Student: The target is the peptide maturation system acyl carrier-related protein from Ruminiclostridium.

Target sequence: MEREEVVKKLINMFNDMFNKKIDNTMSDEHYFSNKLGISPRELVYYFLEVETQYGVRIPEKCIADGSFCTINKTADILLSLN

Starting antibody Fv: VH: QVQLKQSGPGLVAPSQSLSITCTVSGFSLTRYLVSWVRQPPGKGLEWLGVIYAFGGTDYNSALKSRLTISKDNSKSQVFLKMNSLQSEDTARYYCASSYFLSFQLEYWGQGTSVTVSA VL: DVLMTQSPLSLPVSLGDQASISCRSSQSLLYKDGTNYLEWYLQKPGQSPKLLIYKASNRFSGVPNRFSGSGSGTDFTLKISRVEAEDLGVYYCFQSRHDPDTFGGGTKLEIK

A model of the two together, with the target as the first chain:
């Protein structure tokens, strides 16, 4: 998988799910920040959608250690699963 | 051997604050959410709020201005604070936990009986 | 907020009867992946609530198979095929689909 394409897909999914218009300049922003502004329940749904769209199971440790917190870090997780 | 053990006051004066601690064992607060639920005497269950594994919170719409839920992951403790107590806040208060990707409340504390009286 | 309406409020039974408890929600609890975020809890006298059914139809660990949940969207049912003395108490439905989470008003299962 190409990193640039993963980041683009994650942004498209975020915007579609939450009716937002974020772009690549916001890929290091925390999901709960004012710029991204989703709720904790919305983050759980985004996590599940990411698993579905990539056909993967994201390891529990990535959630527990806080790695699932930005678009860029989510991309890092996905690239590591290959 | 999942356990949620609660501590807190039994009797509280009107207009004072309630503080209850839920101490958890057998799971990590970085992987589980904790919700608070209360039950007035002879009445049904009322959901109060939740703290997620990531630290985000959500609250009962009617009580939001008076509630604060917080946690200390290293001490395995979740805290409920409720301000400006009135007689209507007399209830048994429960903490309950769920795996962070699930919302069903799988494990419950024993409850803390709180009476608000003049 | 999602309103959860249970019926009946009280359900008198004899031991060995079948029992059926209804729960209706003011909004759909169905997520796009086919999951219904609807739970059933039992609170026996003097005890904390206990999870019986999650995601509308799944029995939690240790729950006898005489309990079954069904339904989708806004209409859900809990059935007990043969009521035992240990089943007496108050049953609550609970939605975990929409913020904030909400309980139904409860259904008391009691002996005639």
């Amino acid at each position: 998988m190409e990193r640039e394409e993963v980041v683009k897909k994650l942004i498209n999914m975020f915007n579609d799910m939450f009716n937002k218009k974020i772009d690549n300049t916001m890929s290091d922003e925390h999901y709960f920040s004012n710029k991204l502004g989703i709720s904790p329940r919305e983050l759980v749904y985004y996590f599940l959608e990411v698993e579905t769209q990539y056909g993967v199971r994201i390891p529990e440790k990535c959630i527990a250690d806080g790695s699932f917190c930005t678009i860029n870090k989510t991309a890092d997780i996905l690239l590591s699963l290959n | 051997q999942v356990q949620l053990k609660q501590s807190g006051p039994g009797l509280v004066a009107p207009s004072q604050s309630l503080s209850i601690t839920c101490t958890v064992s057998g799971f990590s607060l970085t992987r589980y959410l904790v919700s608070w639920v209360r039950q007035p005497p002879g009445k049904g269950l009322e959901w109060l709020g939740v703290i997620y594994a990531f630290g985000g919170t959500d609250y009962n719409s009617a009580l939001k201005s008076r509630l604060t839920i917080s946690k200390d992951n290293s001490k395995s403790q979740v805290f409920l604070k409720m301000n400006s107590l009135q007689s209507e806040d007399t209830a048994r208060y429960y903490c309950a936990s769920s795996y962070f990707l699930s919302f069903q409340l799988e494990y419950w504390g024993q409850g803390t009986s709180v009476t608000v009286s003049a | 907020d999602v309103l959860m309406t249970q019926s009946p409020l009280s359900l008198p039974v004899s031991l060995g009867d079948q029992a059926s408890i209804s729960c209706r929600s003011s909004q759909s609890l169905l997520y796009k992946d086919g999951t219904n975020y609807l739970e059933w809890y039992l609170q026996k006298p003097g005890q904390s609530p206990k999870l019986l059914i999650y995601k509308a139809s799944n029995r939690f660990s240790g729950v006898p198979n005489r309990f079954s949940g069904s339904g989708s969207g806004t209409d859900f049912t809990l059935k007990i095929s043969r009521v035992e003395a240990e089943d007496l108490g108050v049953y609550y439905c609970f939605q975990s689909r929409h913020d904030p989470d909400t309980f139904g008003g409860g259904t008391k299962l009691e002996i005639k």

Tutor: Every structure and binding effect discussed here is a computed prediction, not a measurement.

Student: Numbering each chain sequentially, with H: for heavy, L: for light and no prefix for the target, what about Y to R at position H:52 and S to F at position L:96?

Tutor: The pair ranks far lower than the start. Originally H:Y52 rests against P40 and the L:S96 backbone hydrogen-bonds to R41. The variant has no reliable pose, so charge repulsion or crowding near R41 is only a guess.

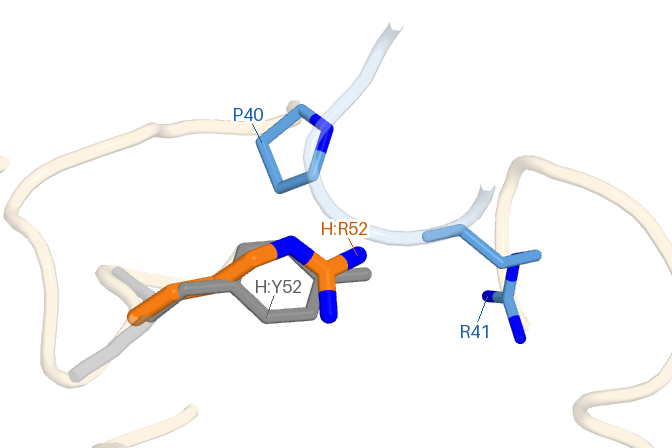
Y to R at position H:52 near P40 and R41, overlaid on the earlier pose, with the old side chain gray, the new orange and target residues blue. The close-ups each come from a single predicted structure, whose polar contacts are dashed; the text follows the consensus of the predictions, so the two can differ.

Student: What about S to G at position L:96 and D to V at position L:99?

Tutor: They rank about level with the start, which stays the running best. L:V99 still touches R41 but cannot keep the aspartate's salt bridge. L:G96 adds a backbone hydrogen bond to Y45, and E60 trades H:Y99 for H:S28 and H:T30 as partners. Gains and losses may cancel.

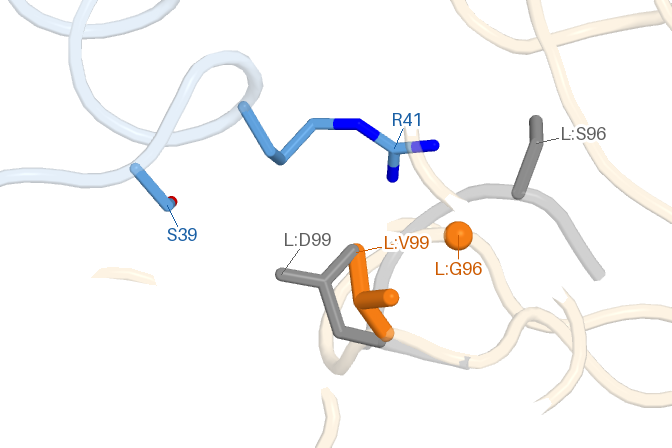
S to G at position L:96 and D to V at position L:99, with S39 and R41.

Student: And Y to F at position H:99, with R to S at position L:97?

Tutor: That is a large predicted loss. H:Y99 had hydrogen-bonded to E60, while L:R97 lay against Y45 and bonded to it through the backbone. With no dependable new pose, neither change can be singled out.

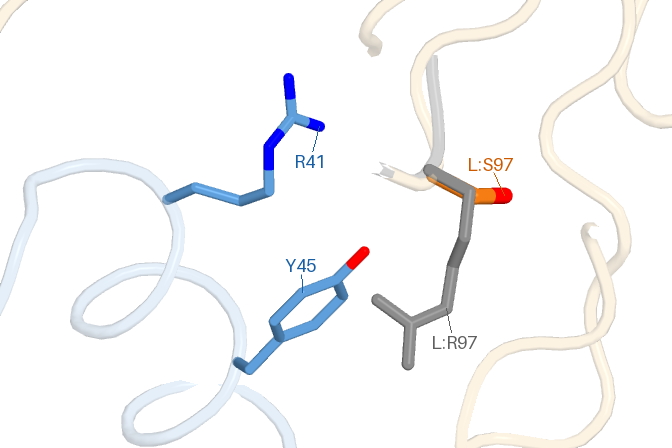
R to S at position L:97, overlaid on the earlier pose beside R41 and Y45.

Student: How do F to M at position H:54 and R to V at position L:97 fare?

Tutor: They are inferior by the score. Methionine keeps L43 and I63 and reaches V44 and F47, but leaves F32. L:V97 only grazes Y45, losing both packing and hydrogen bond, perhaps because it is too short.

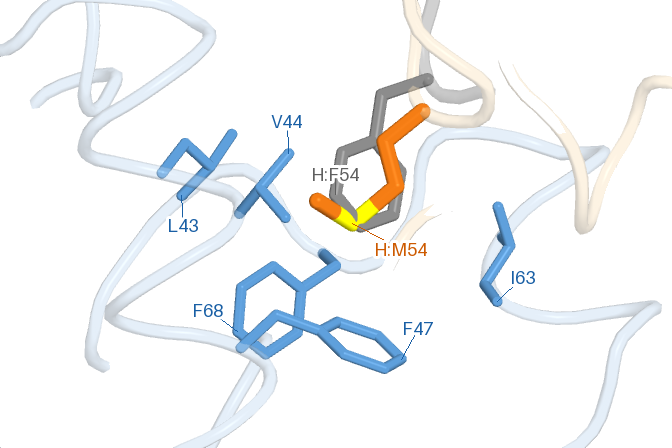
F to M at position H:54 with L43, V44, F47, I63 and F68, the old binder overlaid on the new pose.

Student: What does the round with G to A at position H:56 and K to R at position L:32 give?

Tutor: A predicted gain, and a new running best. Alanine's methyl group settles against F32 and P40, which glycine hardly reached. L:R32 swaps lysine's salt bridge with E49 for one with D16, and also leans on M17. Either change could be responsible.

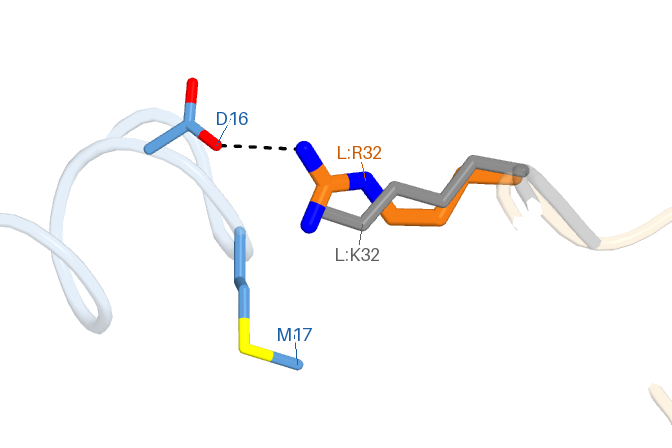
K to R at position L:32 with D16 and M17, the old binder overlaid on the new pose.

Student: What about A to G at position H:56, with H to Y at position L:98?

Tutor: This ranks below the running best. Without the methyl, the packing on F32 and P40 fades. L:Y98 only brushes R41, as histidine did, so losing alanine is the likelier cause.

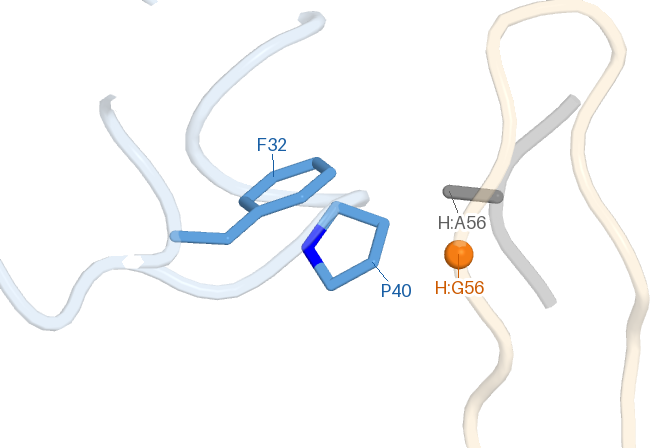
A to G at position H:56 beside F32 and P40.

Student: And R to S at position H:31, with S to T at position H:102?

Tutor: The pair is superior by the score, and both changes carry forward. The contacts don't explain it: H:R31's salt bridge with E60 disappears, L:R32 slips off M17, and neither new residue steadily touches the target.

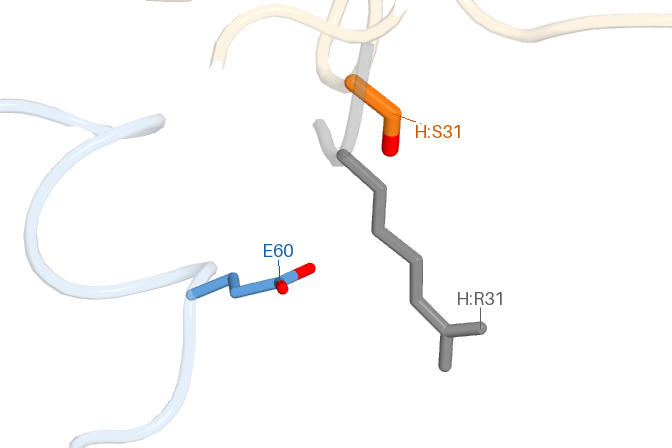
R to S at position H:31 near E60.

Student: What follows from A to S at position H:56 and F to T at position H:103?

Tutor: They are predicted to impair binding severely. H:F103 spanned R41, V44 and Y45, whereas threonine scarcely reaches the latter two. H:S56 keeps P40 but loses F32, and H:F54 shifts off V44, I63 and A64. Small polar side chains seem a poor match for this greasy surface.

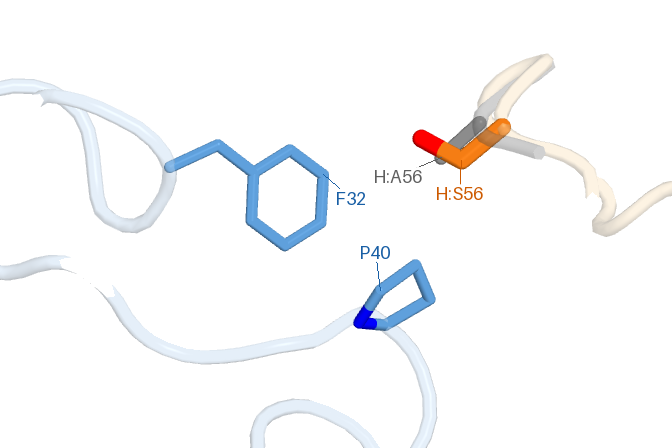
A to S at position H:56 beside F32 and P40.

Student: How about F to I at position H:54 and R to S at position L:97?

Tutor: That variant is much less likely to bind, by the model. Isoleucine retains F32 and A64 but gives up P40, V44 and I63, suggesting that it cannot cover what the broad ring does. L:S97 also loses arginine's hold on Y45.

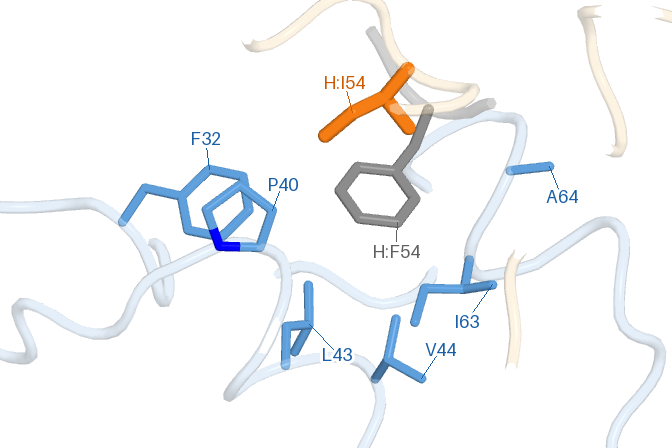
F to I at position H:54 with F32, P40, L43, V44, I63 and A64.

Student: And F to I at position H:100, with T to I at position L:35?

Tutor: These rank higher and join the running best. H:I100 sits against A64, where phenylalanine lay on E60 and I63. Meanwhile H:F54 gains L43 and L:R32 regains M17, so the smaller residue may let the interface settle. Neither residue at L:35 makes lasting target contact.

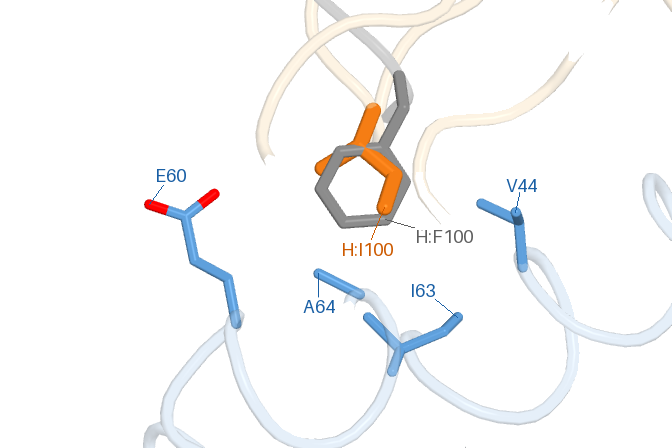
F to I at position H:100 with V44, E60, I63 and A64.

Student: What about Y to W at position H:52 and D to R at position L:101?

Tutor: A predicted loss. Tryptophan keeps P40 and V44 and adds R41, but L:R101 replaces a salt bridge to R41 with a like charge beside it. L:R97 also ends up near R41 and stops packing on Y45. Repulsion is a plausible cause.

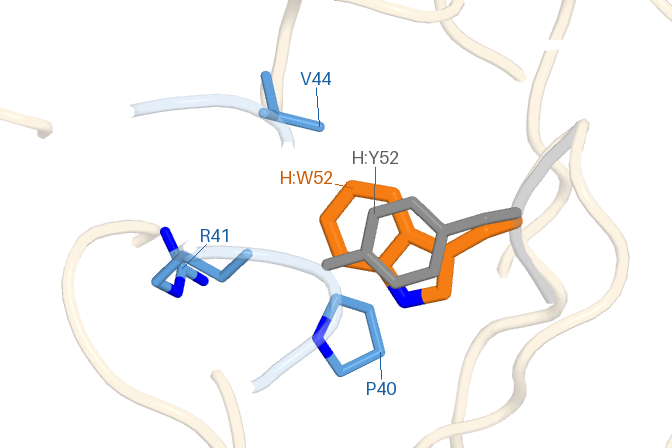
Y to W at position H:52 with P40, R41 and V44.

Student: And T to I at position H:30, with Y to R at position H:52?

Tutor: They are far inferior by the score. H:30 hardly meets A64 either way. H:R52 keeps P40, loses V44 and brings positive charge close to R41. Both rounds with this arginine fall steeply, which suggests it is the problem.

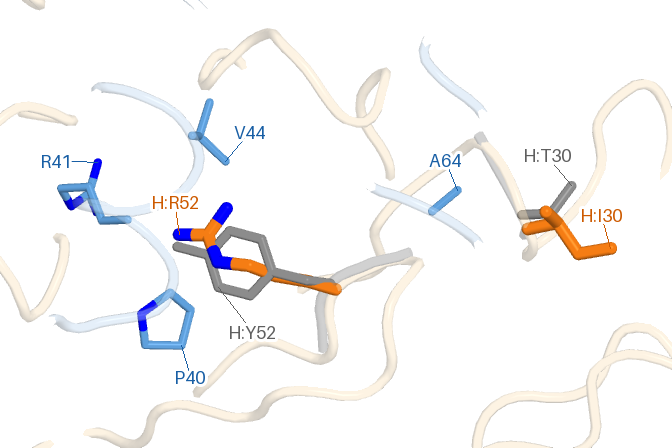
Y to R at position H:52 and T to I at position H:30, with P40, R41, V44 and A64.

Student: What comes of L to S at position H:33 and Y to D at position H:99?

Tutor: The variant is more likely to bind, by the model, and becomes the running best. Yet H:D99 replaces tyrosine's hydrogen bond to E60 with a nearby like charge, and H:33 has no stable contact before or after. The benefit may be indirect, since H:I100 gains I63 and H:L101 gains V44 and E60.

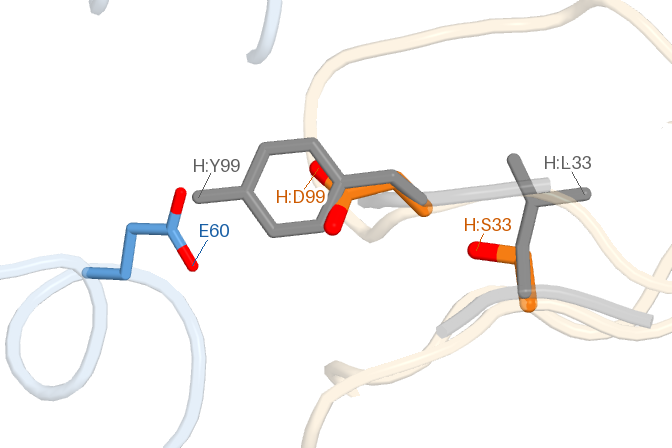
Y to D at position H:99 and L to S at position H:33, with E60.

Student: How do L to V at position H:101 and R to Y at position L:97 do?

Tutor: They rank far lower. L:Y97 preserves arginine's contacts with Y45, but the shorter H:V101 holds only F47 and E60, losing V44, L48 and I63. L:D99 also loses its hydrogen bond to S39. Leucine's reach probably matters, though the pair leaves that unproven.

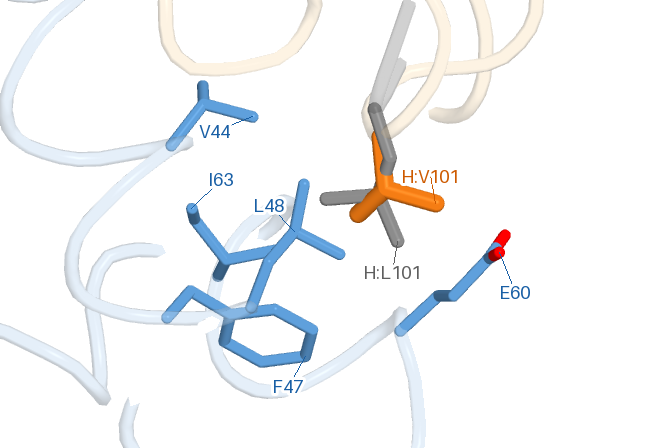
L to V at position H:101 with V44, F47, L48, E60 and I63.

Student: And I to V at position H:100, with R to A at position L:32?

Tutor: These are predicted to impair binding. Valine keeps isoleucine's contacts with E60, I63 and A64, although H:L101 loses V44. L:A32 forfeits both the D16 salt bridge and the M17 packing, making it the stronger suspect.

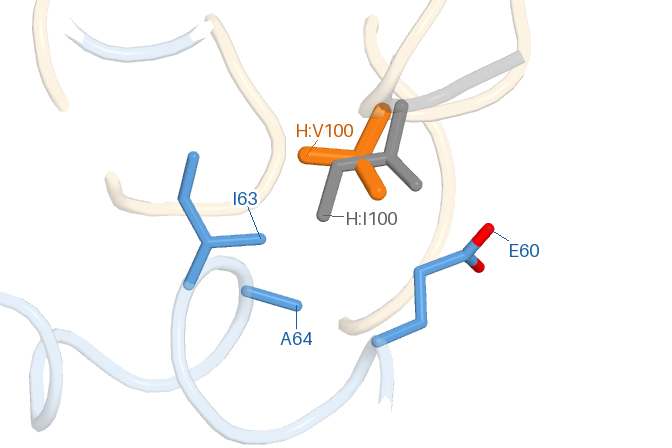
I to V at position H:100 with E60, I63 and A64.

Student: What about F to D at position H:54 and S to R at position L:96?

Tutor: The predicted loss is large, and no trustworthy pose emerges. Aspartate would put a charge on the nonpolar patch that H:F54 covered, and arginine would put one beside R41, which bonded to the L:S96 backbone. Either could be disruptive.

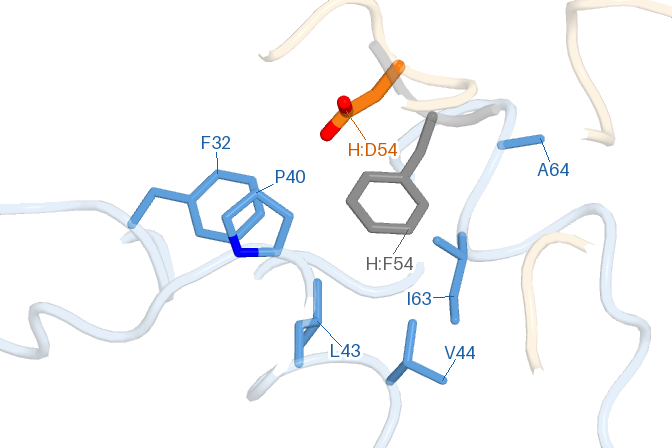
F to D at position H:54 with F32, P40, L43, V44, I63 and A64.

Student: And Y to L at position L:31, with S to D at position L:96?

Tutor: They rank lower. L:L31 still lies on Y45, and L:D96 keeps the backbone bond to R41 while adding one to Y45. Those contacts don't explain the drop, but H:F54 loses F32 and L43, and H:A56 loses F32, hinting at a poorer fit elsewhere.

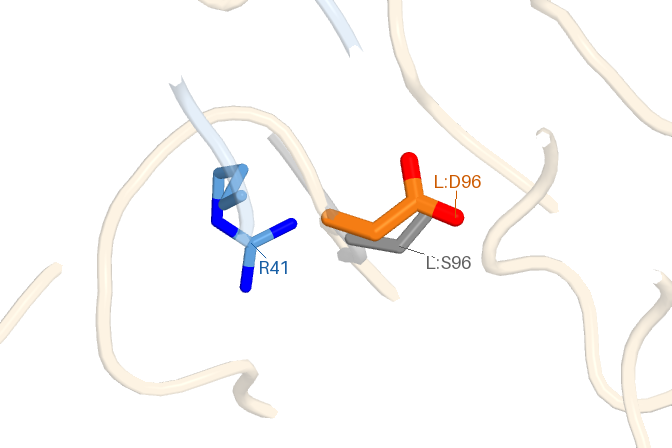
S to D at position L:96 beside R41.

Student: Which design is best overall?

Tutor: The one carrying H:S31, H:S33, H:A56, H:D99, H:I100, H:T102, L:R32 and L:I35. It ranks far above the start, with a confidently predicted interface.

Final sequence: VH: QVQLKQSGPGLVAPSQSLSITCTVSGFSLTSYSVSWVRQPPGKGLEWLGVIYAFGATDYNSALKSRLTISKDNSKSQVFLKMNSLQSEDTARYYCASSDILTFQLEYWGQGTSVTVSA VL: DVLMTQSPLSLPVSLGDQASISCRSSQSLLYRDGINYLEWYLQKPGQSPKLLIYKASNRFSGVPNRFSGSGSGTDFTLKISRVEAEDLGVYYCFQSRHDPDTFGGGTKLEIK

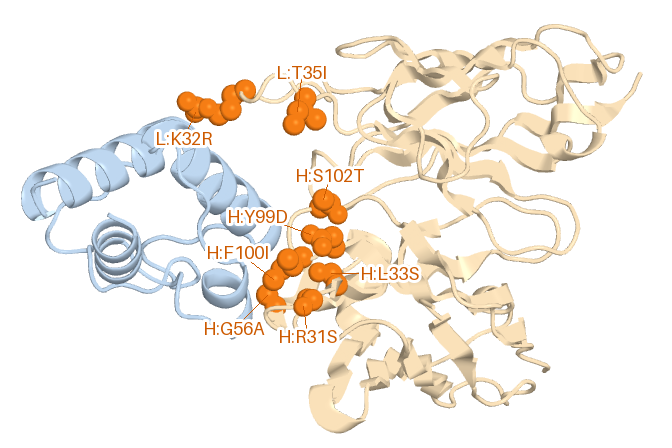
The final complex, with the target pale blue, the binder pale orange and side chains that differ from the start as orange spheres.

Student: What does this target want from a binder?

Tutor: The predictions favor broad coverage of its nonpolar face, though paired changes make each position's role an inference. An aromatic ring at H:54 spans F32, P40, L43, V44, I63 and A64, supported by tyrosine at H:52 and alanine at H:56. Isoleucine at H:100 meets I63 and A64, leucine at H:101 reaches F47 and L48, and phenylalanine at H:103 covers R41, V44 and Y45.

On the light chain, they favor L:Y31, L:Y37 and L:R97 around Y45, arginine at L:32 for D16 and M17, a small residue at L:96, and aspartates at L:99 and L:101 facing R41, with L:99 apparently more forgiving. Pairing with E60 seems dispensable. They disfavor positive charge near R41, and smaller or polar replacements at H:54, H:56, H:101 and H:103.